A minibinder for carbon monoxide dehydrogenase subunit G from Rhodospirillales

Target sequence: MDFDGEHRIEAPRARVWQALNDPALLAACIPGCEKLDATGPGLYAATVAFKVGALAARFSGLLTLADVVEARSYTLKGQGQGGIAGFVSGSAHVLLDDDGTATLLRWKAAGEIGGRLASVGGRLLHGFAVKTANEFFLRLNTKLGSQPDCGSE

Starting binder: SFSEKEKRRMQSLFERFLEKINRGDEDDEEEIEELYRAMVEIAIKYGGIEGFEFMFSLFAAAAQ

All structures and binding effects here are model predictions, and experiments might show something different.

1. The first variant combined E29D, V40I and F59L. Binder E29 had hydrogen-bonded to the backbone of target I84, V40 touched target L62, and F59 lay against target Q79 and F87. In complex with the target, the combination was predicted to reduce affinity sharply. The new residues kept those partners, but binder Y36 lost its side-chain hydrogen bond to Q79, and binder A62 left F87. Even conservative edits may have shifted the fit.

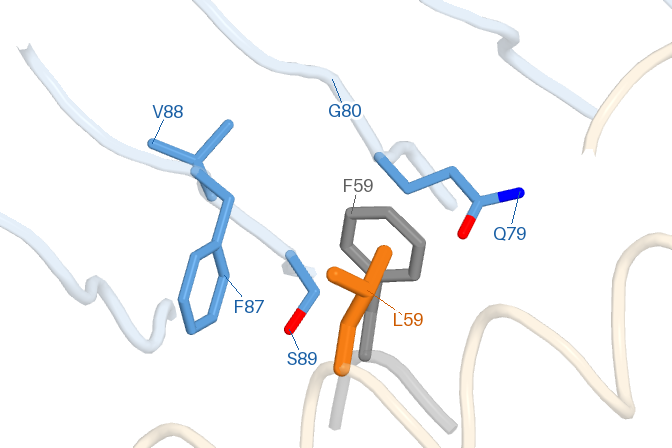
F59L near target Q79 and F87, with the old side chain gray, the new one orange and target residues blue. These views use one predicted model apiece and draw its polar contacts as dashes; only those that persist from model to model count as bonds in the text.

2. Next came I21H and Y36N. Binder I21 had rested on target G86 and F87, while Y36 covered target G61 and Q79 through Q81 and hydrogen-bonded to Q79. With these edits, the binder was expected to bind far less tightly. No reliable placement emerged, perhaps because both edits traded hydrophobic surface for polar groups.

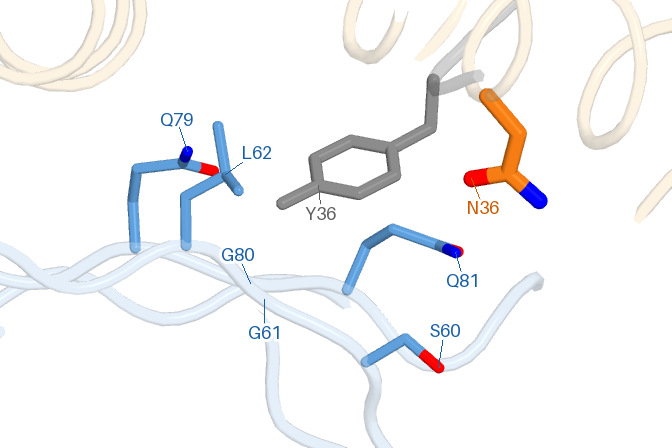
Y36N with target G61 and Q79 through Q81, the variant overlaid on the earlier pose.

3. I21Y, E29W and E53W replaced the binder's contact with target G86 and F87, its hydrogen-bond partner for target I84, and its salt bridge to target K77. The variant was predicted to bind far more weakly than the working design. Its position was uncertain, so crowding by the large rings is only a guess.

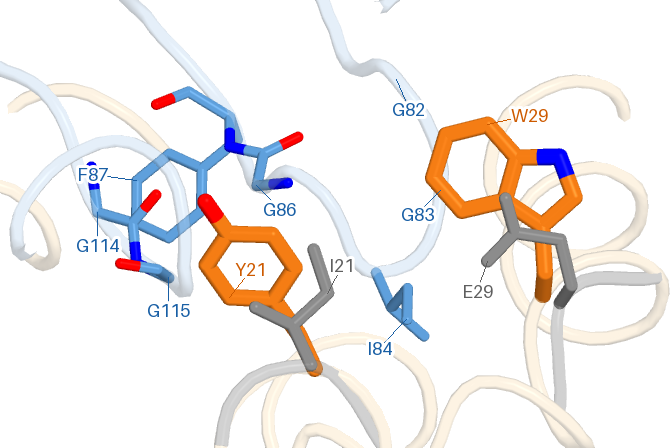
I21Y and E29W near target G83, I84 and F87, superposed on the earlier pose.

4. E29F was paired with I49S. Binder E29 had met target G83 and I84, and I49 had touched target L43. Computationally, this binder bound unfavorably compared with the working design. F29 still reached G83 but could not make the hydrogen bond, and S49 had no lasting contact. Either loss could have mattered.

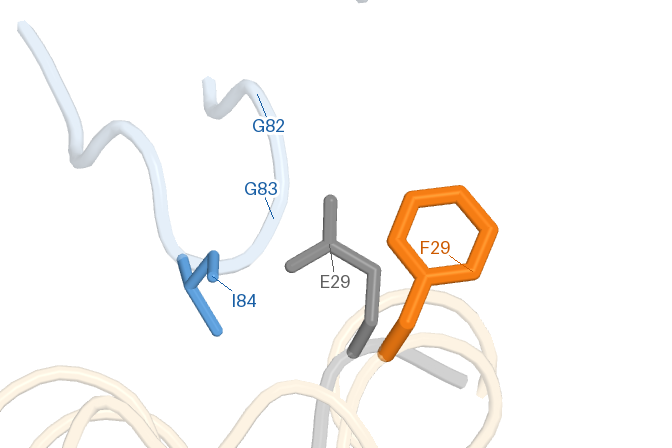
E29F beside target G82, G83 and I84.

5. E29Q and Y36F altered the binder residues that hydrogen-bonded to target I84 and Q79. Predicted affinity was essentially unchanged, and the working design stayed. Q29 preserved the bond to I84, while F36 covered the same patch without bonding to Q79. This suggested that neither the charge at 29 nor the hydroxyl at 36 was essential.

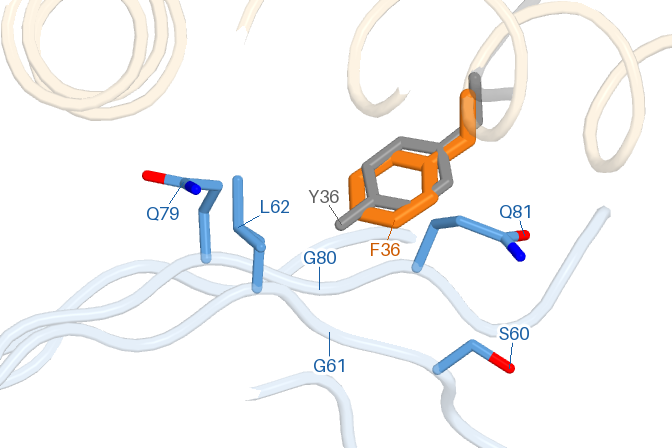
Y36F with target G61 and Q79 through Q81.

6. F17N and A60R changed a binder ring lying against target Q81 and F87 and an alanine that grazed target S89. The pair was predicted to be strongly affinity-reducing. No convincing complex was obtained. Losing the ring might have weakened both the interface and the binder's core, or arginine might have been too bulky.

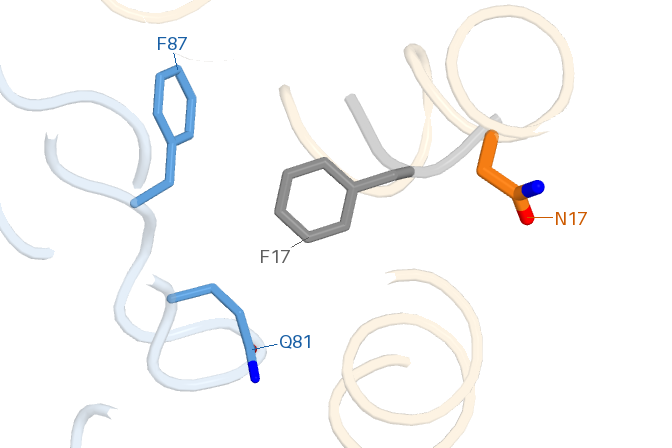
F17N near target Q81 and F87, overlaid on the earlier pose.

7. The next edits were I21F, F56G and A62G. Binder I21 and A62 had both touched target F87, and F56 had covered target K77, G78 and G90. Much looser binding was expected of this variant. F21 extended to target G83 and I84, and the G56 backbone bonded to target S89, but G62 hardly reached F87. The glycines probably cost both packing and helix stability.

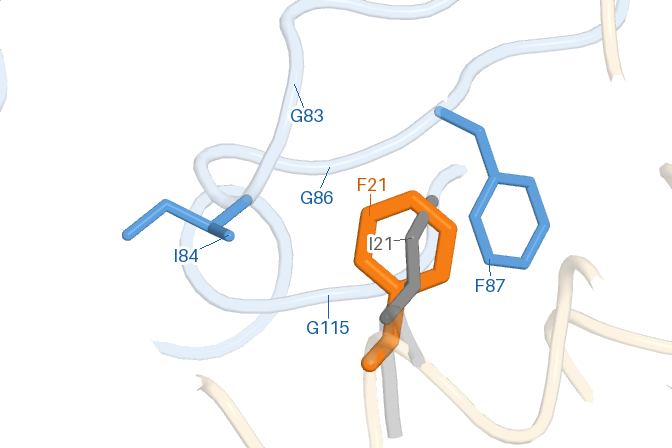
I21F among target G83, I84, G86 and F87.

8. E33Q, Y36H and E53D followed. Binder E33 had only brushed target Q81, Y36 had spanned target G61 and Q79 through Q81, and E53 had paired with target K77. The variant was modelled as binding less strongly than the working design. Q33 gained a hydrogen bond to Q81 and D53 kept the salt bridge, but H36 touched only Q81, making its smaller footprint the likeliest cause.

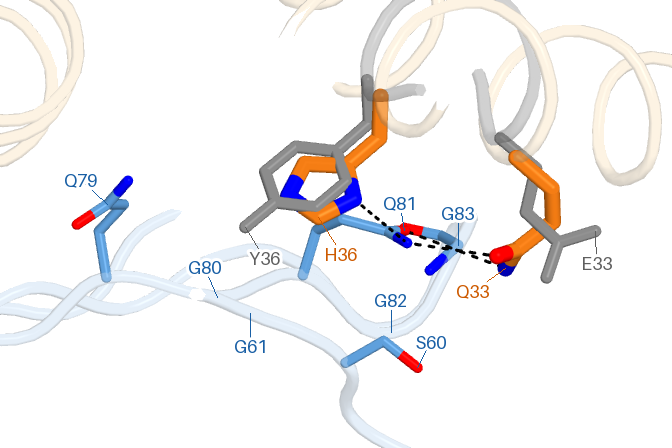
Y36H and E33Q around target Q79, G80 and Q81.

9. I21V, F56R and A60S changed binder residues that had met target G86 and F87, target K77, G78 and G90, and, faintly, target S89, respectively. Computationally, the variant compared favorably, and it became the working design. V21 made only light contact, R56 lay along target K77 through Q79, and S60 hydrogen-bonded to target E112. That bond and the long arginine stem may have outweighed repulsion from K77, though no edit was tested alone.

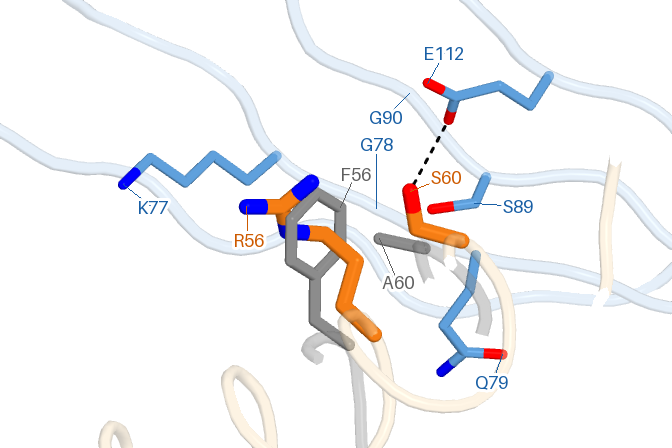
F56R and A60S with target K77, Q79, S89 and E112.

10. Y36R, S60F and A62R replaced binder residues touching target Q79 and Q81, E112, and F87, respectively. Predicted affinity fell steeply. The binder could not be placed with any certainty. Plausibly, losing the tyrosine ring and the serine hydroxyl, while enlarging two small residues, was too disruptive.

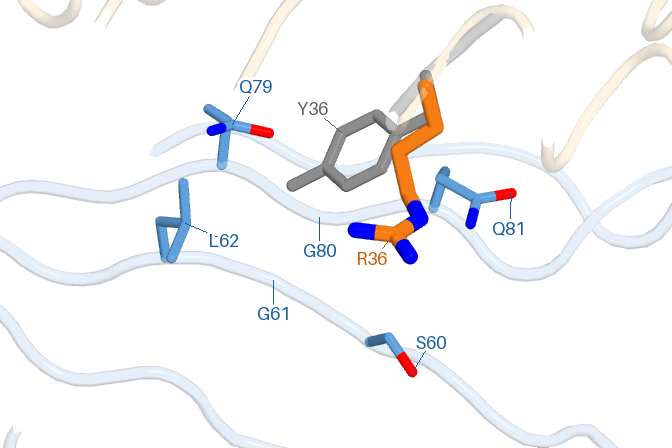
Y36R near target Q79 and Q81, superposed on the earlier pose.

11. D25W, E29Y and A63R came together. Binder D25 had skimmed target I84, E29 had bonded to its backbone, and A63 had touched target E112 and I113. The combination was predicted to weaken the complex greatly. W25 added little, Y29 lost the hydrogen bond, and R63 touched E112 without forming a salt bridge. Binder Y36 also shifted off target Q79, suggesting a wider disturbance.

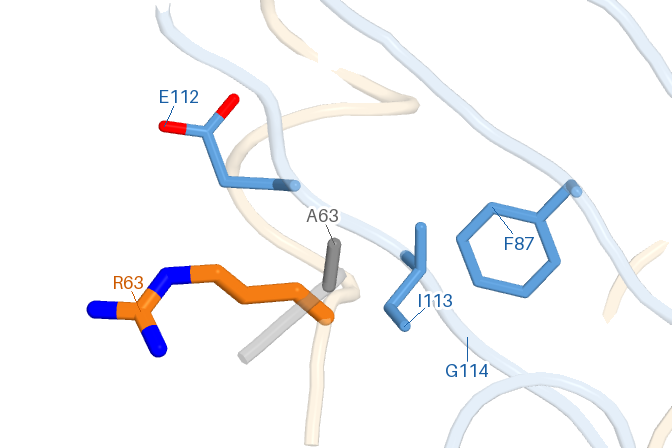
A63R near target F87, E112 and I113.

12. Y36W, R56M and A63V altered the binder's contacts with target Q79 and Q81, K77 through Q79, and E112 and I113. This binder was expected to bind about as tightly as the working design, which was retained. W36 spread across target S60 through L62 and Q79 through Q81, M56 touched K77 without repulsion, and V63 reached target F87. The broader coverage brought no net gain, although opposing effects could have cancelled.

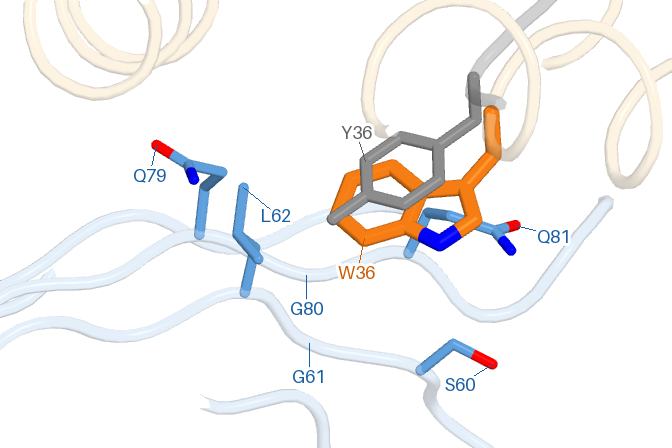
Y36W with target S60 through L62 and Q79 through Q81.

13. E26A and E53Q removed two binder carboxylates, one beside target I84 and the other paired with target K77. The variant was predicted to bind much less strongly. A26 made no persistent contact, and Q53 merely grazed target Q79. Losing the salt bridge and the contact with I84 probably both hurt.

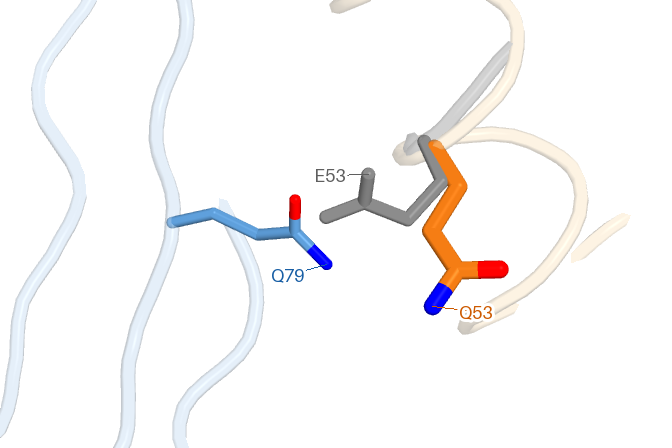
E53Q near target Q79, with the old binder overlaid on the new pose.

14. I49V and F52A shortened two binder side chains. I49 no longer had a stable partner, while F52 touched target L43, L62 and T64. Computed binding was more favorable, and this variant became the working design. V49 reached T64 and A52 kept L62, while binder E33 and Y36 gained hydrogen bonds to target Q81 and the S60 backbone. Less bulk may have let the helices settle better.

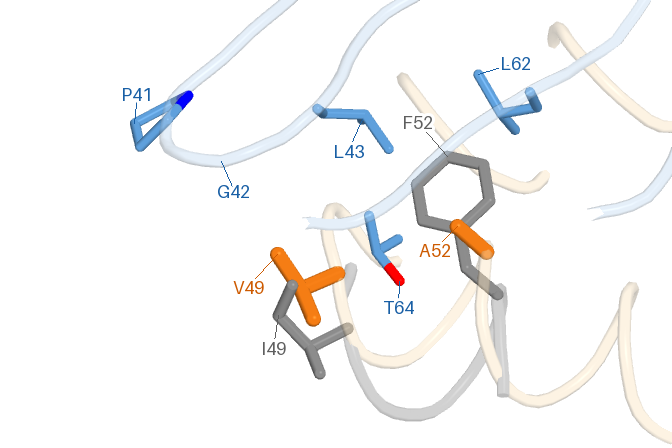
F52A and I49V near target L43, L62 and T64.

15. Y36Q, I44E and Q64H were tried next. Binder Y36 had bonded to target S60 and Q79, I44 had touched target L62, and Q64 had brushed target E112 and I113. Predicted affinity dropped sharply, and no dependable arrangement emerged. Removing the ring and putting a charge beside leucine were both plausible liabilities.

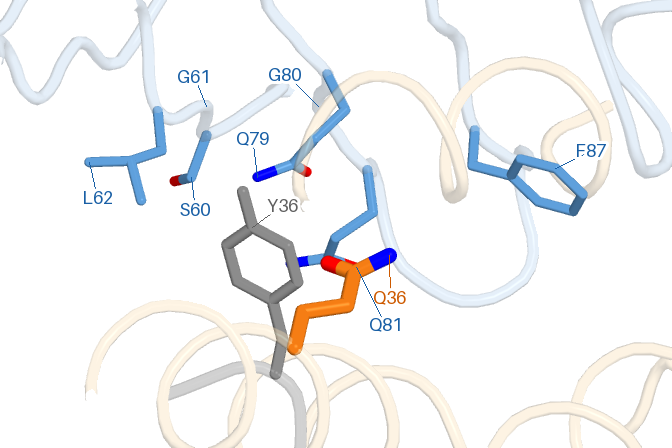
Y36Q near target S60, Q79 and Q81, superposed on the earlier pose.

16. V21S, E29K and Y36E changed the binder's light contact around target F87, its bond to target I84, and its ring over target Q79 and Q81. Together they were predicted to be severely affinity-reducing. The placement was unreliable, but lysine cannot accept a hydrogen bond as glutamate does, and glutamate offers no flat aromatic face.

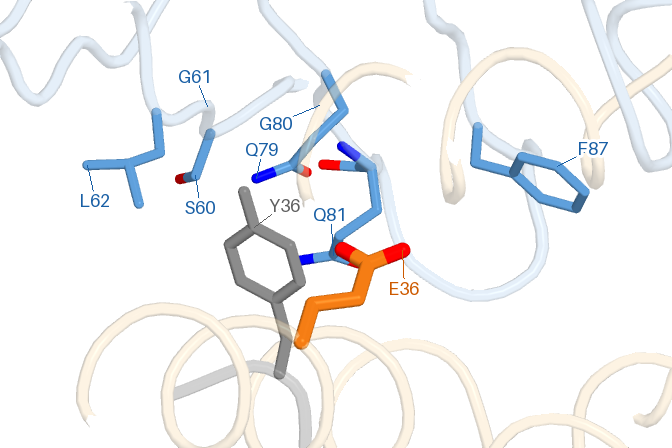
Y36E near target S60, Q79 and Q81, overlaid on the earlier pose.

The best design was variant 14, carrying I21V, I49V, F52A, F56R and A60S. It was predicted to bind far better than the start, with a confidently modelled interface.

Final binder: SFSEKEKRRMQSLFERFLEKVNRGDEDDEEEIEELYRAMVEIAIKYGGVEGAEFMRSLFSAAAQ

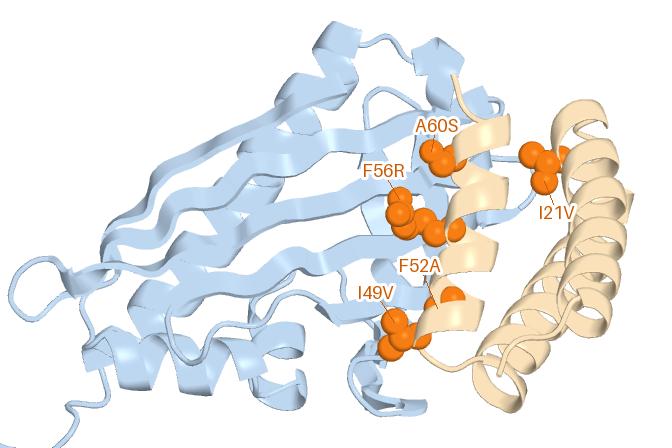
The final complex, with the target pale blue, the binder pale orange and the changed side chains as orange spheres.

Because edits always came in groups, single-position preferences remain inferences. The predictions favor a large aromatic at binder position 36, over the target's glycine-rich strand around Q79 and Q81. Tyrosine, phenylalanine and tryptophan all appeared workable, whereas every variant with histidine, an amide or a charge there fared worse. They also favor retaining binder F17 by target Q81, and L18, F59 and A62 around target F87, with a modest aliphatic residue at 21.

Among the polar contacts, the predictions favor glutamate or glutamine at binder 29 for the target I84 backbone, binder E26 beside that same residue, glutamate at 53 near target K77 and T64, and serine at 60 for target E112. Binder 56 appears to need a substantial side chain along target K77, with arginine and methionine both tolerated, while small hydrophobic residues at 49 and 52 suit target T64 and L62. The changes to avoid are rings at binder 21 or 29, bulk at 60, glycines in the last helix, and polar replacements for the hydrophobic contacts at 17 and 44.